# Designing a minibinder for a Mycobacteriales protein

The target is a Mycobacteriales protein annotated as a twin-arginine translocation pathway signal, possibly just one domain of it. The site spans a helical stretch from Gln59 to Asn79, neighboring strand residues such as Gln108, Phe141 and Pro143, and loop residues including Tyr40 and Val81. Every structure and binding outcome here is computed, not measured.

Target sequence: MAAAGTAYATVYRDDVATSAESAHDVVAAADDGTVALLSYSPKSLDADLAKGQSHLTGQFLTYYKEFTTKVVKPAATENNVETKAQVIRSAVSRLSADDAQVLSFVNQSTTSKTKPEPELTSSSVKISLQRVNGEWLISSFDPV

Starting binder, 64 residues: SEEEERRRMERIIAKLGELLSAELFKEFEETVHESKKEVSSEENAKYLEQMLKMAKLMFPGMFQ

Edits always refer to the binder. Each round is compared with the baseline, the best design so far.

## The third helix and the loop after it

Q: Is predicted binding diminished in the L19E/M54Y/L57D variant?

A: Yes, greatly, and no reliable pose emerges. Binder Met54 and Leu57 originally share the target's Phe141, with Met54 also against Phe60, Tyr64 and Phe67. A charge at 57 probably suits this oily surface poorly, though the other edits may contribute.

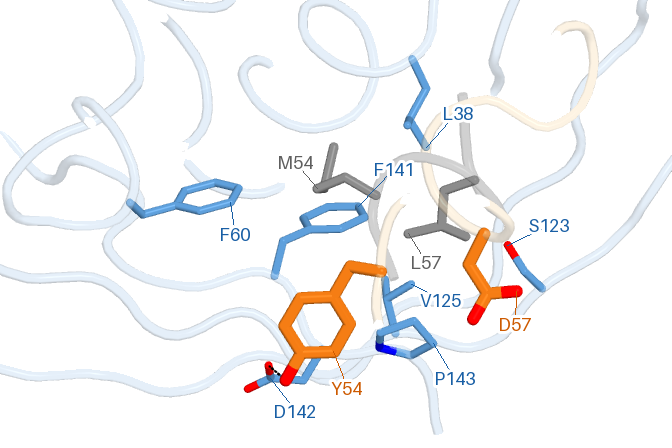
M54Y and L57D near target Phe60, Phe141 and Pro143, with old side chains gray, new ones orange and target residues blue. In every panel, a dashed line is a polar contact in that particular model; a bond that most other predictions lack is treated as absent in the text.

Q: True or false: L24K/K53R/L57F/F59Y is predicted to favor binding.

A: False; it disfavors binding and leaves the pose uncertain. In the baseline, binder Leu24 rests on target Pro74, and Phe59 on Val72, Ala75, Ala76 and Val81. An added charge or hydroxyl may be unwelcome against these nonpolar partners.

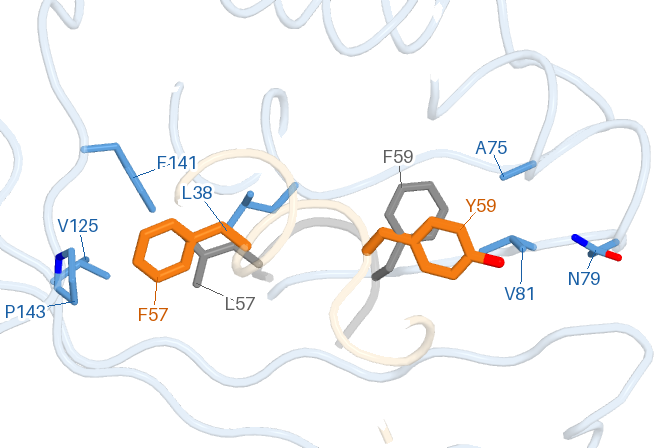
L57F and F59Y near target Ala75, Val81 and Phe141.

Q: Going by the prediction, should E43Y/K53S/L57R/F59L be avoided?

A: Yes, binding drops, and the binder cannot be placed with confidence. Serine cannot reproduce binder Lys53's salt bridge to target Asp142, and arginine puts a charge where leucine meets Phe141 and Pro143. Either could matter.

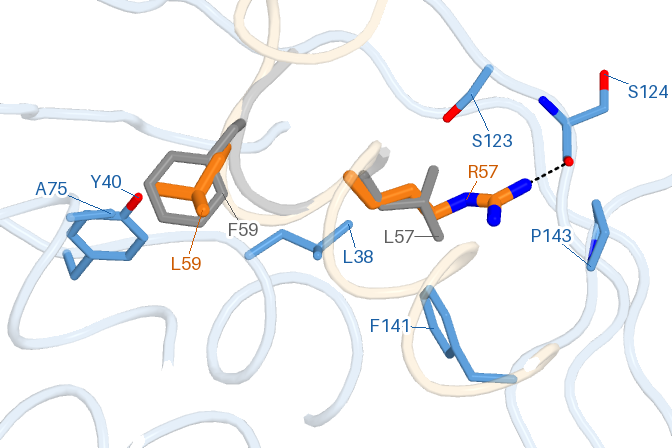
L57R and F59L near target Tyr40, Ala75 and Phe141.

Q: Is Y47H/K53R/A55L/L57F expected to bind worse?

A: Yes, worse, with no dependable pose. Binder Ala55 already reaches target Phe67 and Leu57 already reaches Phe141, so larger side chains may crowd those surfaces.

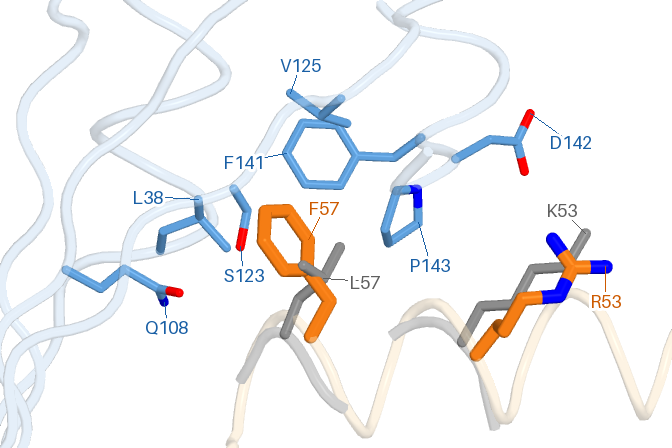
L57F and K53R near target Phe141, Asp142 and Pro143.

## Along the target's helical face

Q: Would S21V/F28Y/Y47F tighten or loosen the modelled grip?

A: Loosen it, leaving the docking unclear. In the baseline, binder Phe28 lies against target Val71 and Tyr47 against Tyr63, while Ser21 grazes Glu78. These contacts do not explain the decline.

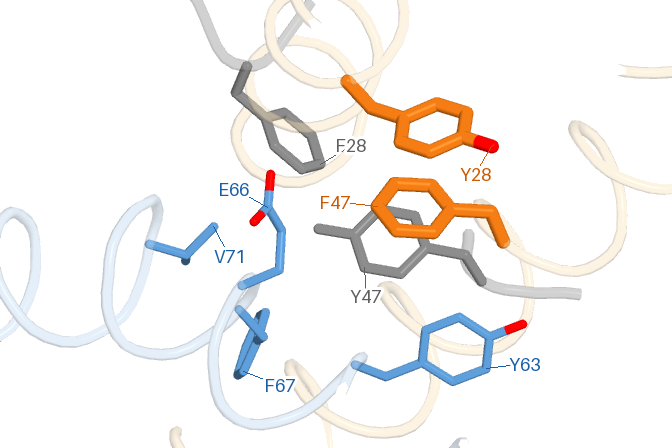
Y47F and F28Y near target Tyr63, Phe67 and Val71.

Q: Does L19H/L20V/M54T/F59I do anything to predicted binding?

A: Not really, although the pose moves. Binder Thr54 only brushes the aromatics that methionine covered, and Ile59 keeps just target Ala75 and Ala76. New contacts from binder Met9 and Ile13 to target Tyr63 may compensate. The starting design remains the baseline.

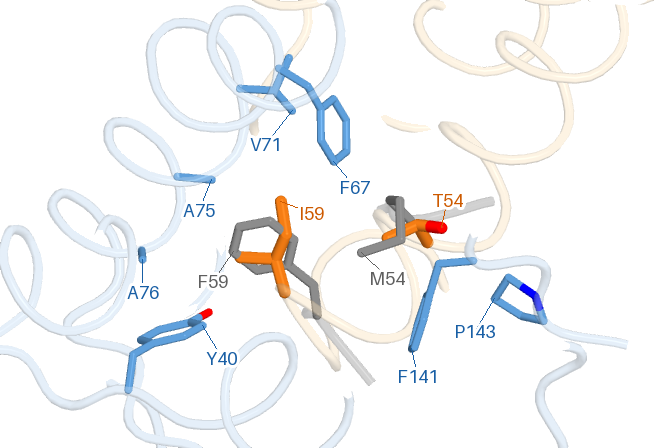
F59I and M54T near target Phe67, Ala75 and Phe141.

Q: Is predicted binding diminished in the L20N/A22L variant?

A: No; it is greatly enhanced, and this becomes the baseline. Binder Asn20 retains leucine's contacts with target Pro74 and Ala75 and adds Glu78. Asn20 and Leu22 both make backbone hydrogen bonds to target Asn79, replacing the one from Leu19, and Leu22 also leans on that residue. The end of the first helix seems better anchored, though neither edit can be credited alone.

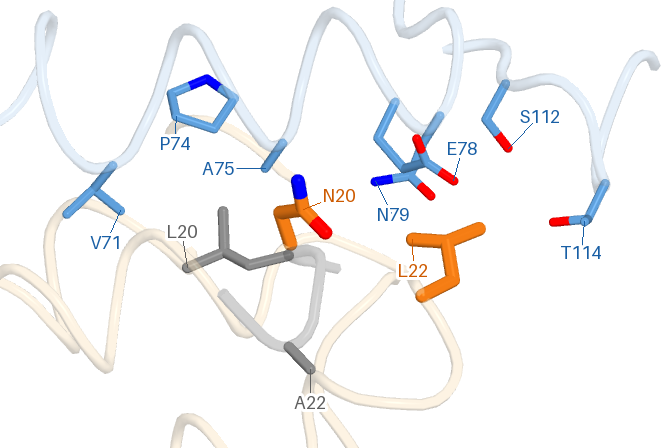
L20N and A22L near target Pro74, Ala75, Glu78 and Asn79.

Q: True or false: N20I/M51L/L57F/F59H is predicted to favor binding.

A: False; it strongly disfavors binding, and no trustworthy pose remains. The edits disturb binder Met51's seat on target Tyr63, Phe67 and Val71, along with three other contact positions. Histidine may be too polar for the patch that binder Phe59 covers.

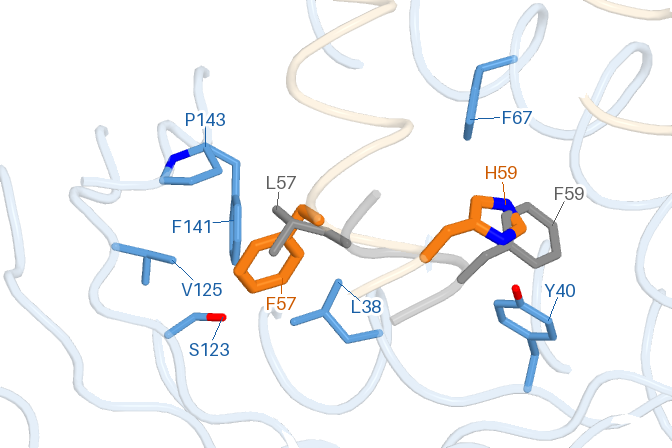
L57F and F59H near target Tyr40, Val125 and Phe141.

Q: Going by the prediction, should N44S/K46E/Y47F be avoided?

A: Yes, this combination lowers binding. Binder positions 44 and 46 make no lasting contact before or after. Phe47 still meets target Tyr63 but loses tyrosine's hydrogen bond to Glu66, a possible cost in this pose.

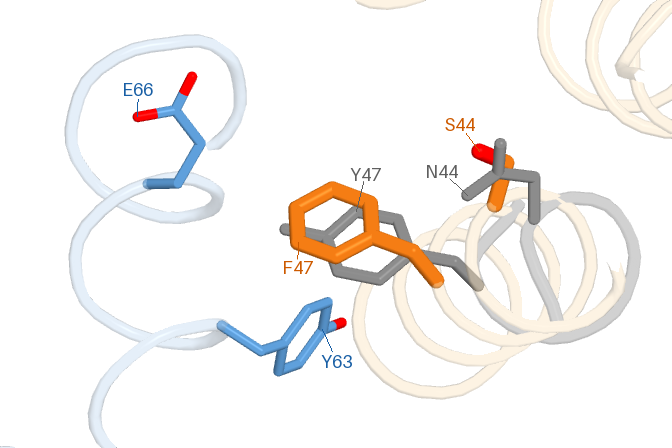
Y47F and N44S near target Tyr63 and Glu66.

Q: Is G17A/N20L/K46E expected to bind worse?

A: No, better, and it becomes the baseline. Binder Ala17 and the restored Leu20 both settle on target Val71, a natural partner for nonpolar side chains, while Glu46 grazes Tyr63. Binder Leu22 lets go of target Asn79, but Ser21 now hydrogen-bonds to Ala75 and Asn79. The earlier gain evidently does not need Asn20 to persist.

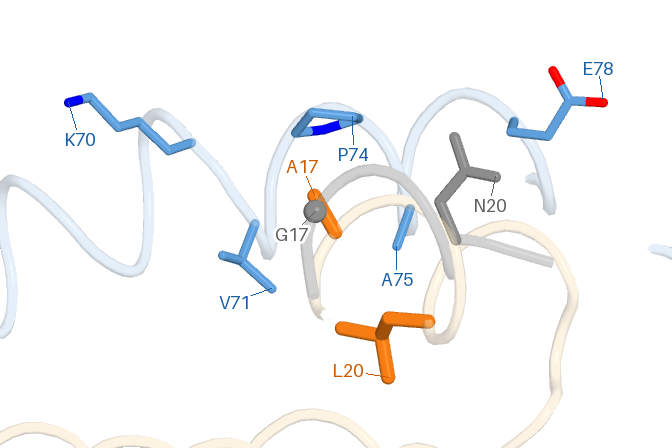
N20L and G17A near target Val71, Pro74 and Ala75.

Q: Would L20R/E43D/M51Q tighten or loosen the modelled grip?

A: Loosen it sharply, with no credible pose. Binder Leu20 covers target Val71 and Ala75, and Met51 covers Phe67, so charged or polar replacements probably fit badly. The shorter Asp43 may also miss glutamate's hydrogen bond to target Gln59.

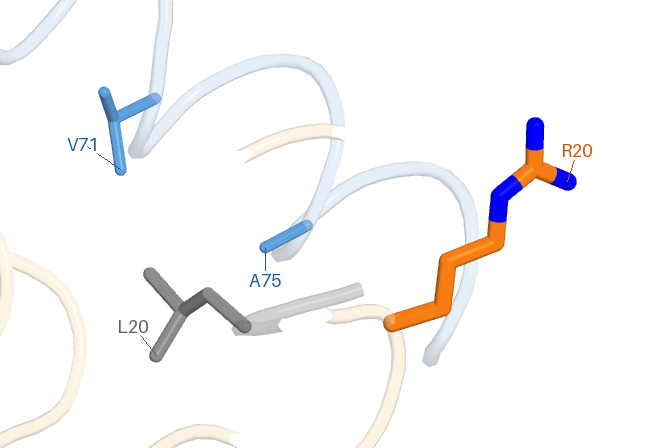
L20R near target Val71 and Ala75, with the variant laid onto the earlier design's pose.

## Around target Tyr40 and the strands

Q: Does Y47W/M58E/M62Q do anything to predicted binding?

A: Yes, it weakens it greatly. Binder Met58 nestles among target Tyr40, Tyr64, Thr68 and Val72, whereas glutamate keeps only Tyr40, suggesting that this pocket prefers an uncharged chain. Binder Trp47 also lacks tyrosine's hydrogen bond to the backbone of target Phe67.

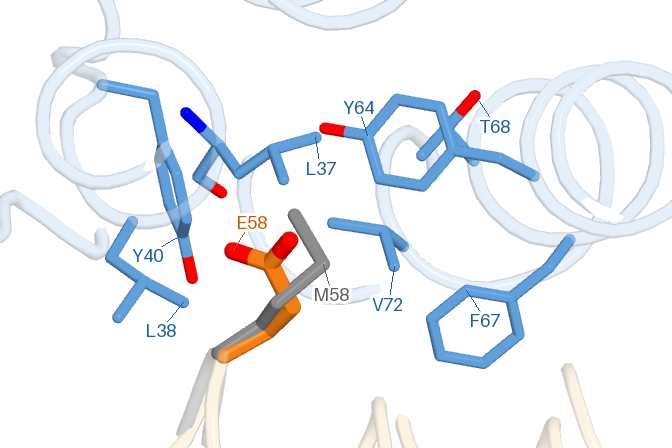
M58E near target Tyr40, Tyr64, Thr68 and Val72.

Q: Is predicted binding diminished in the L20P/E43D/L57I variant?

A: Yes, severely, and the pose shifts. Binder Pro20 loses target Val71 and may distort the first helix, as Ser21's hydrogen bonds also vanish. Asp43 releases target Gln59, and Ile57 trades Val125 for Leu38 while losing the backbone hydrogen bond to Gln108.

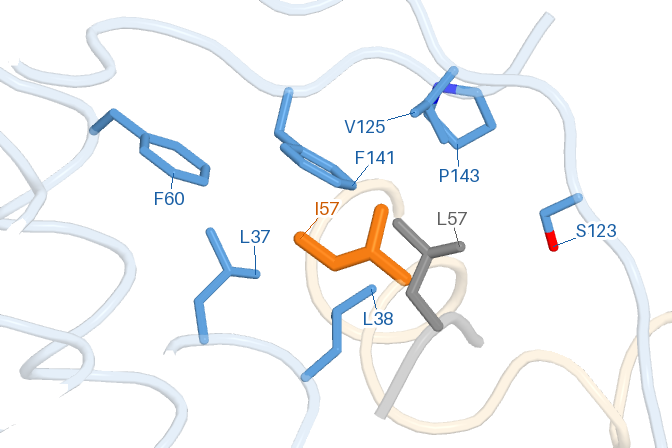
L57I near target Leu38, Val125, Phe141 and Pro143.

Q: True or false: E23T/F59I/G61Y is predicted to favor binding.

A: False; it strongly disfavors binding. Binder Ile59 abandons target Val72, Ala75 and Val81, and Thr23 loses glutamate's hydrogen bond to Thr114. Binder Tyr61 gains target Thr110, Ser112 and Glu119, apparently too little compensation. F59I also appears in an earlier neutral round, so its cost may depend on context.

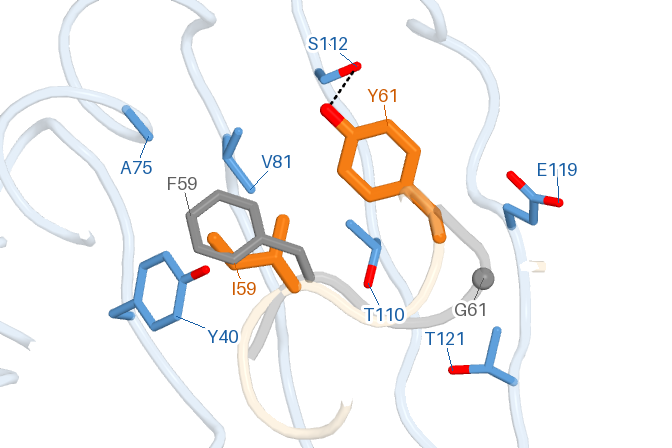
G61Y and F59I near target Tyr40, Val81, Thr110 and Ser112.

Q: Going by the prediction, should E23D/Y47N/L57R be avoided?

A: Yes, binding drops steeply. Binder Asn47 makes none of tyrosine's contacts, and Arg57 loses target Val125 and Pro143. The salt bridge from binder Lys53 to target Asp142 breaks too. Lost nonpolar packing plausibly outweighs Asp23's hydrogen bond to target Asn79.

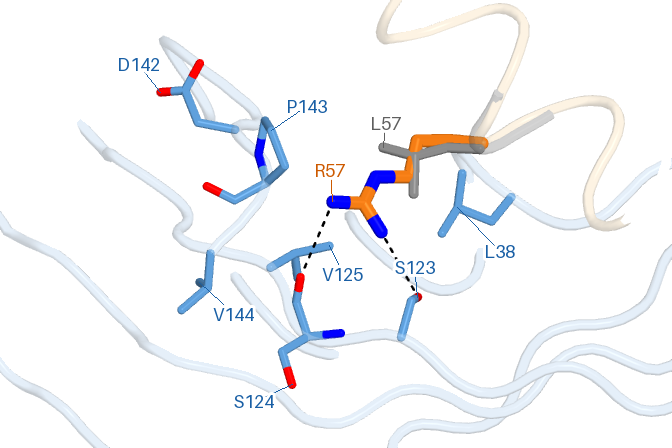
L57R near target Val125, Asp142 and Pro143.

## The second and third helices

Q: Is K26E/N44S expected to bind worse?

A: No, about equally, so the baseline stands. Neither binder position touches the target consistently before or after, which probably explains the tolerance.

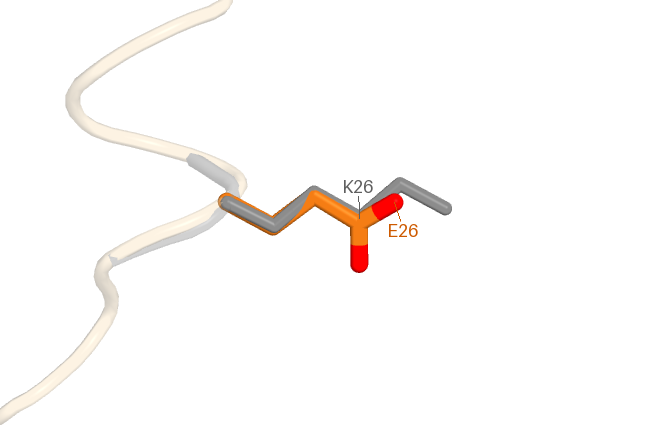
K26E, with no target residue close enough to be drawn.

Q: Would Y47V/Q50H/M58W/P60I tighten or loosen the modelled grip?

A: Loosen it considerably. Binder Trp58 adds target Leu37 and Leu49, but Val47 keeps only Tyr63 and Ile60 only Thr121. Binder Met54 also leaves target Phe141. The larger ring may fill its pocket at its neighbors' expense, though the edits cannot be separated.

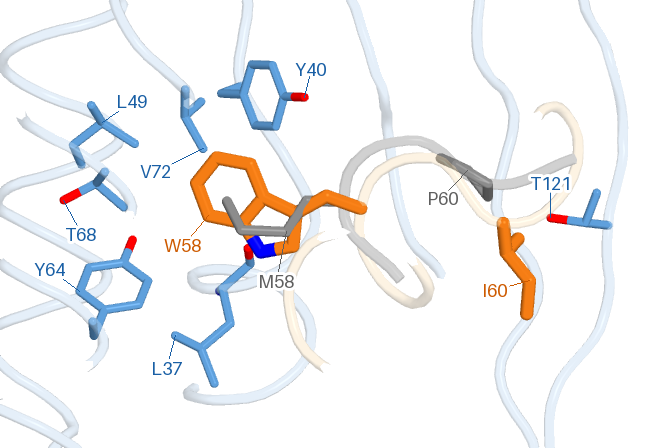
M58W and P60I near target Leu37, Tyr40, Tyr64 and Thr121.

Q: Does F25Y/T31Y/Y47F/A55V do anything to predicted binding?

A: Yes, it strengthens it, and the edits are kept. Binder Phe47 gives up a hydrogen bond but packs against target Tyr63, Glu66 and Phe67, and binder Phe28 gains Val71. Val55 only skims the target, while Tyr25 and Tyr31 make no steady contact. Since Y47F also appears in two losing rounds, the gain may depend on its companions or the pose.

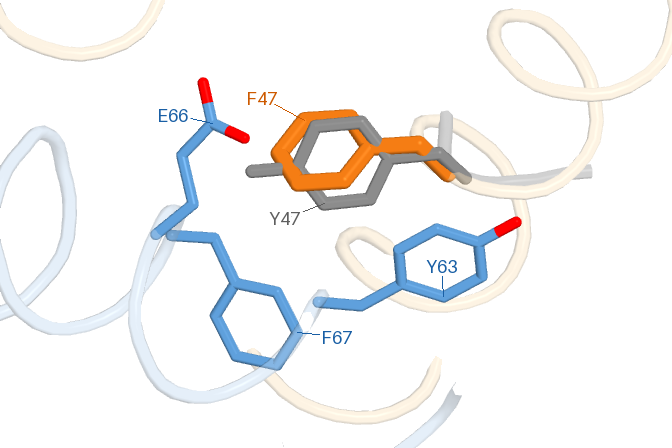
Y47F near target Tyr63, Glu66 and Phe67.

## What this target wants

That last variant is the best overall, with a confidently modelled interface and predicted binding far better than the start. Its net edits are G17A/A22L/F25Y/T31Y/K46E/Y47F/A55V.

Final binder: SEEEERRRMERIIAKLAELLSLELYKEFEEYVHESKKEVSSEENAEFLEQMLKMVKLMFPGMFQ

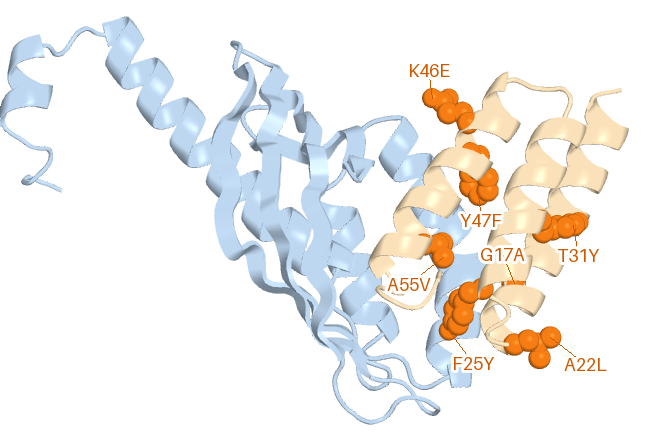
The final complex, with the target pale blue, the binder pale orange and side chains that differ from the start as orange spheres.

The predictions favor a nonpolar core on the binder's third helix and following loop. Met51 and Met54 cover target Phe67, Leu57 covers Val125, Phe141 and Pro143, and Met58 fills the pocket by Tyr40 and Tyr64. Binder Phe59 sits on target Val72, Ala75, Ala76 and Val81, and Pro60 on the strands. Position 47 does best with phenylalanine or tyrosine against target Tyr63.

At the edges, the models favor binder Leu20 on target Val71 and Ala75, hydrogen bonds from Ser21 to Ala75 and Asn79 and from Glu23 to Thr114, and Lys53 paired with Asp142.

They argue against charges at binder positions 20, 57 and 58, proline at 20, and small side chains at 47. Every variant replacing Leu57 or Met58 fares worse, and none replacing Phe59 improves. Because edits always come in groups, these preferences remain inferences.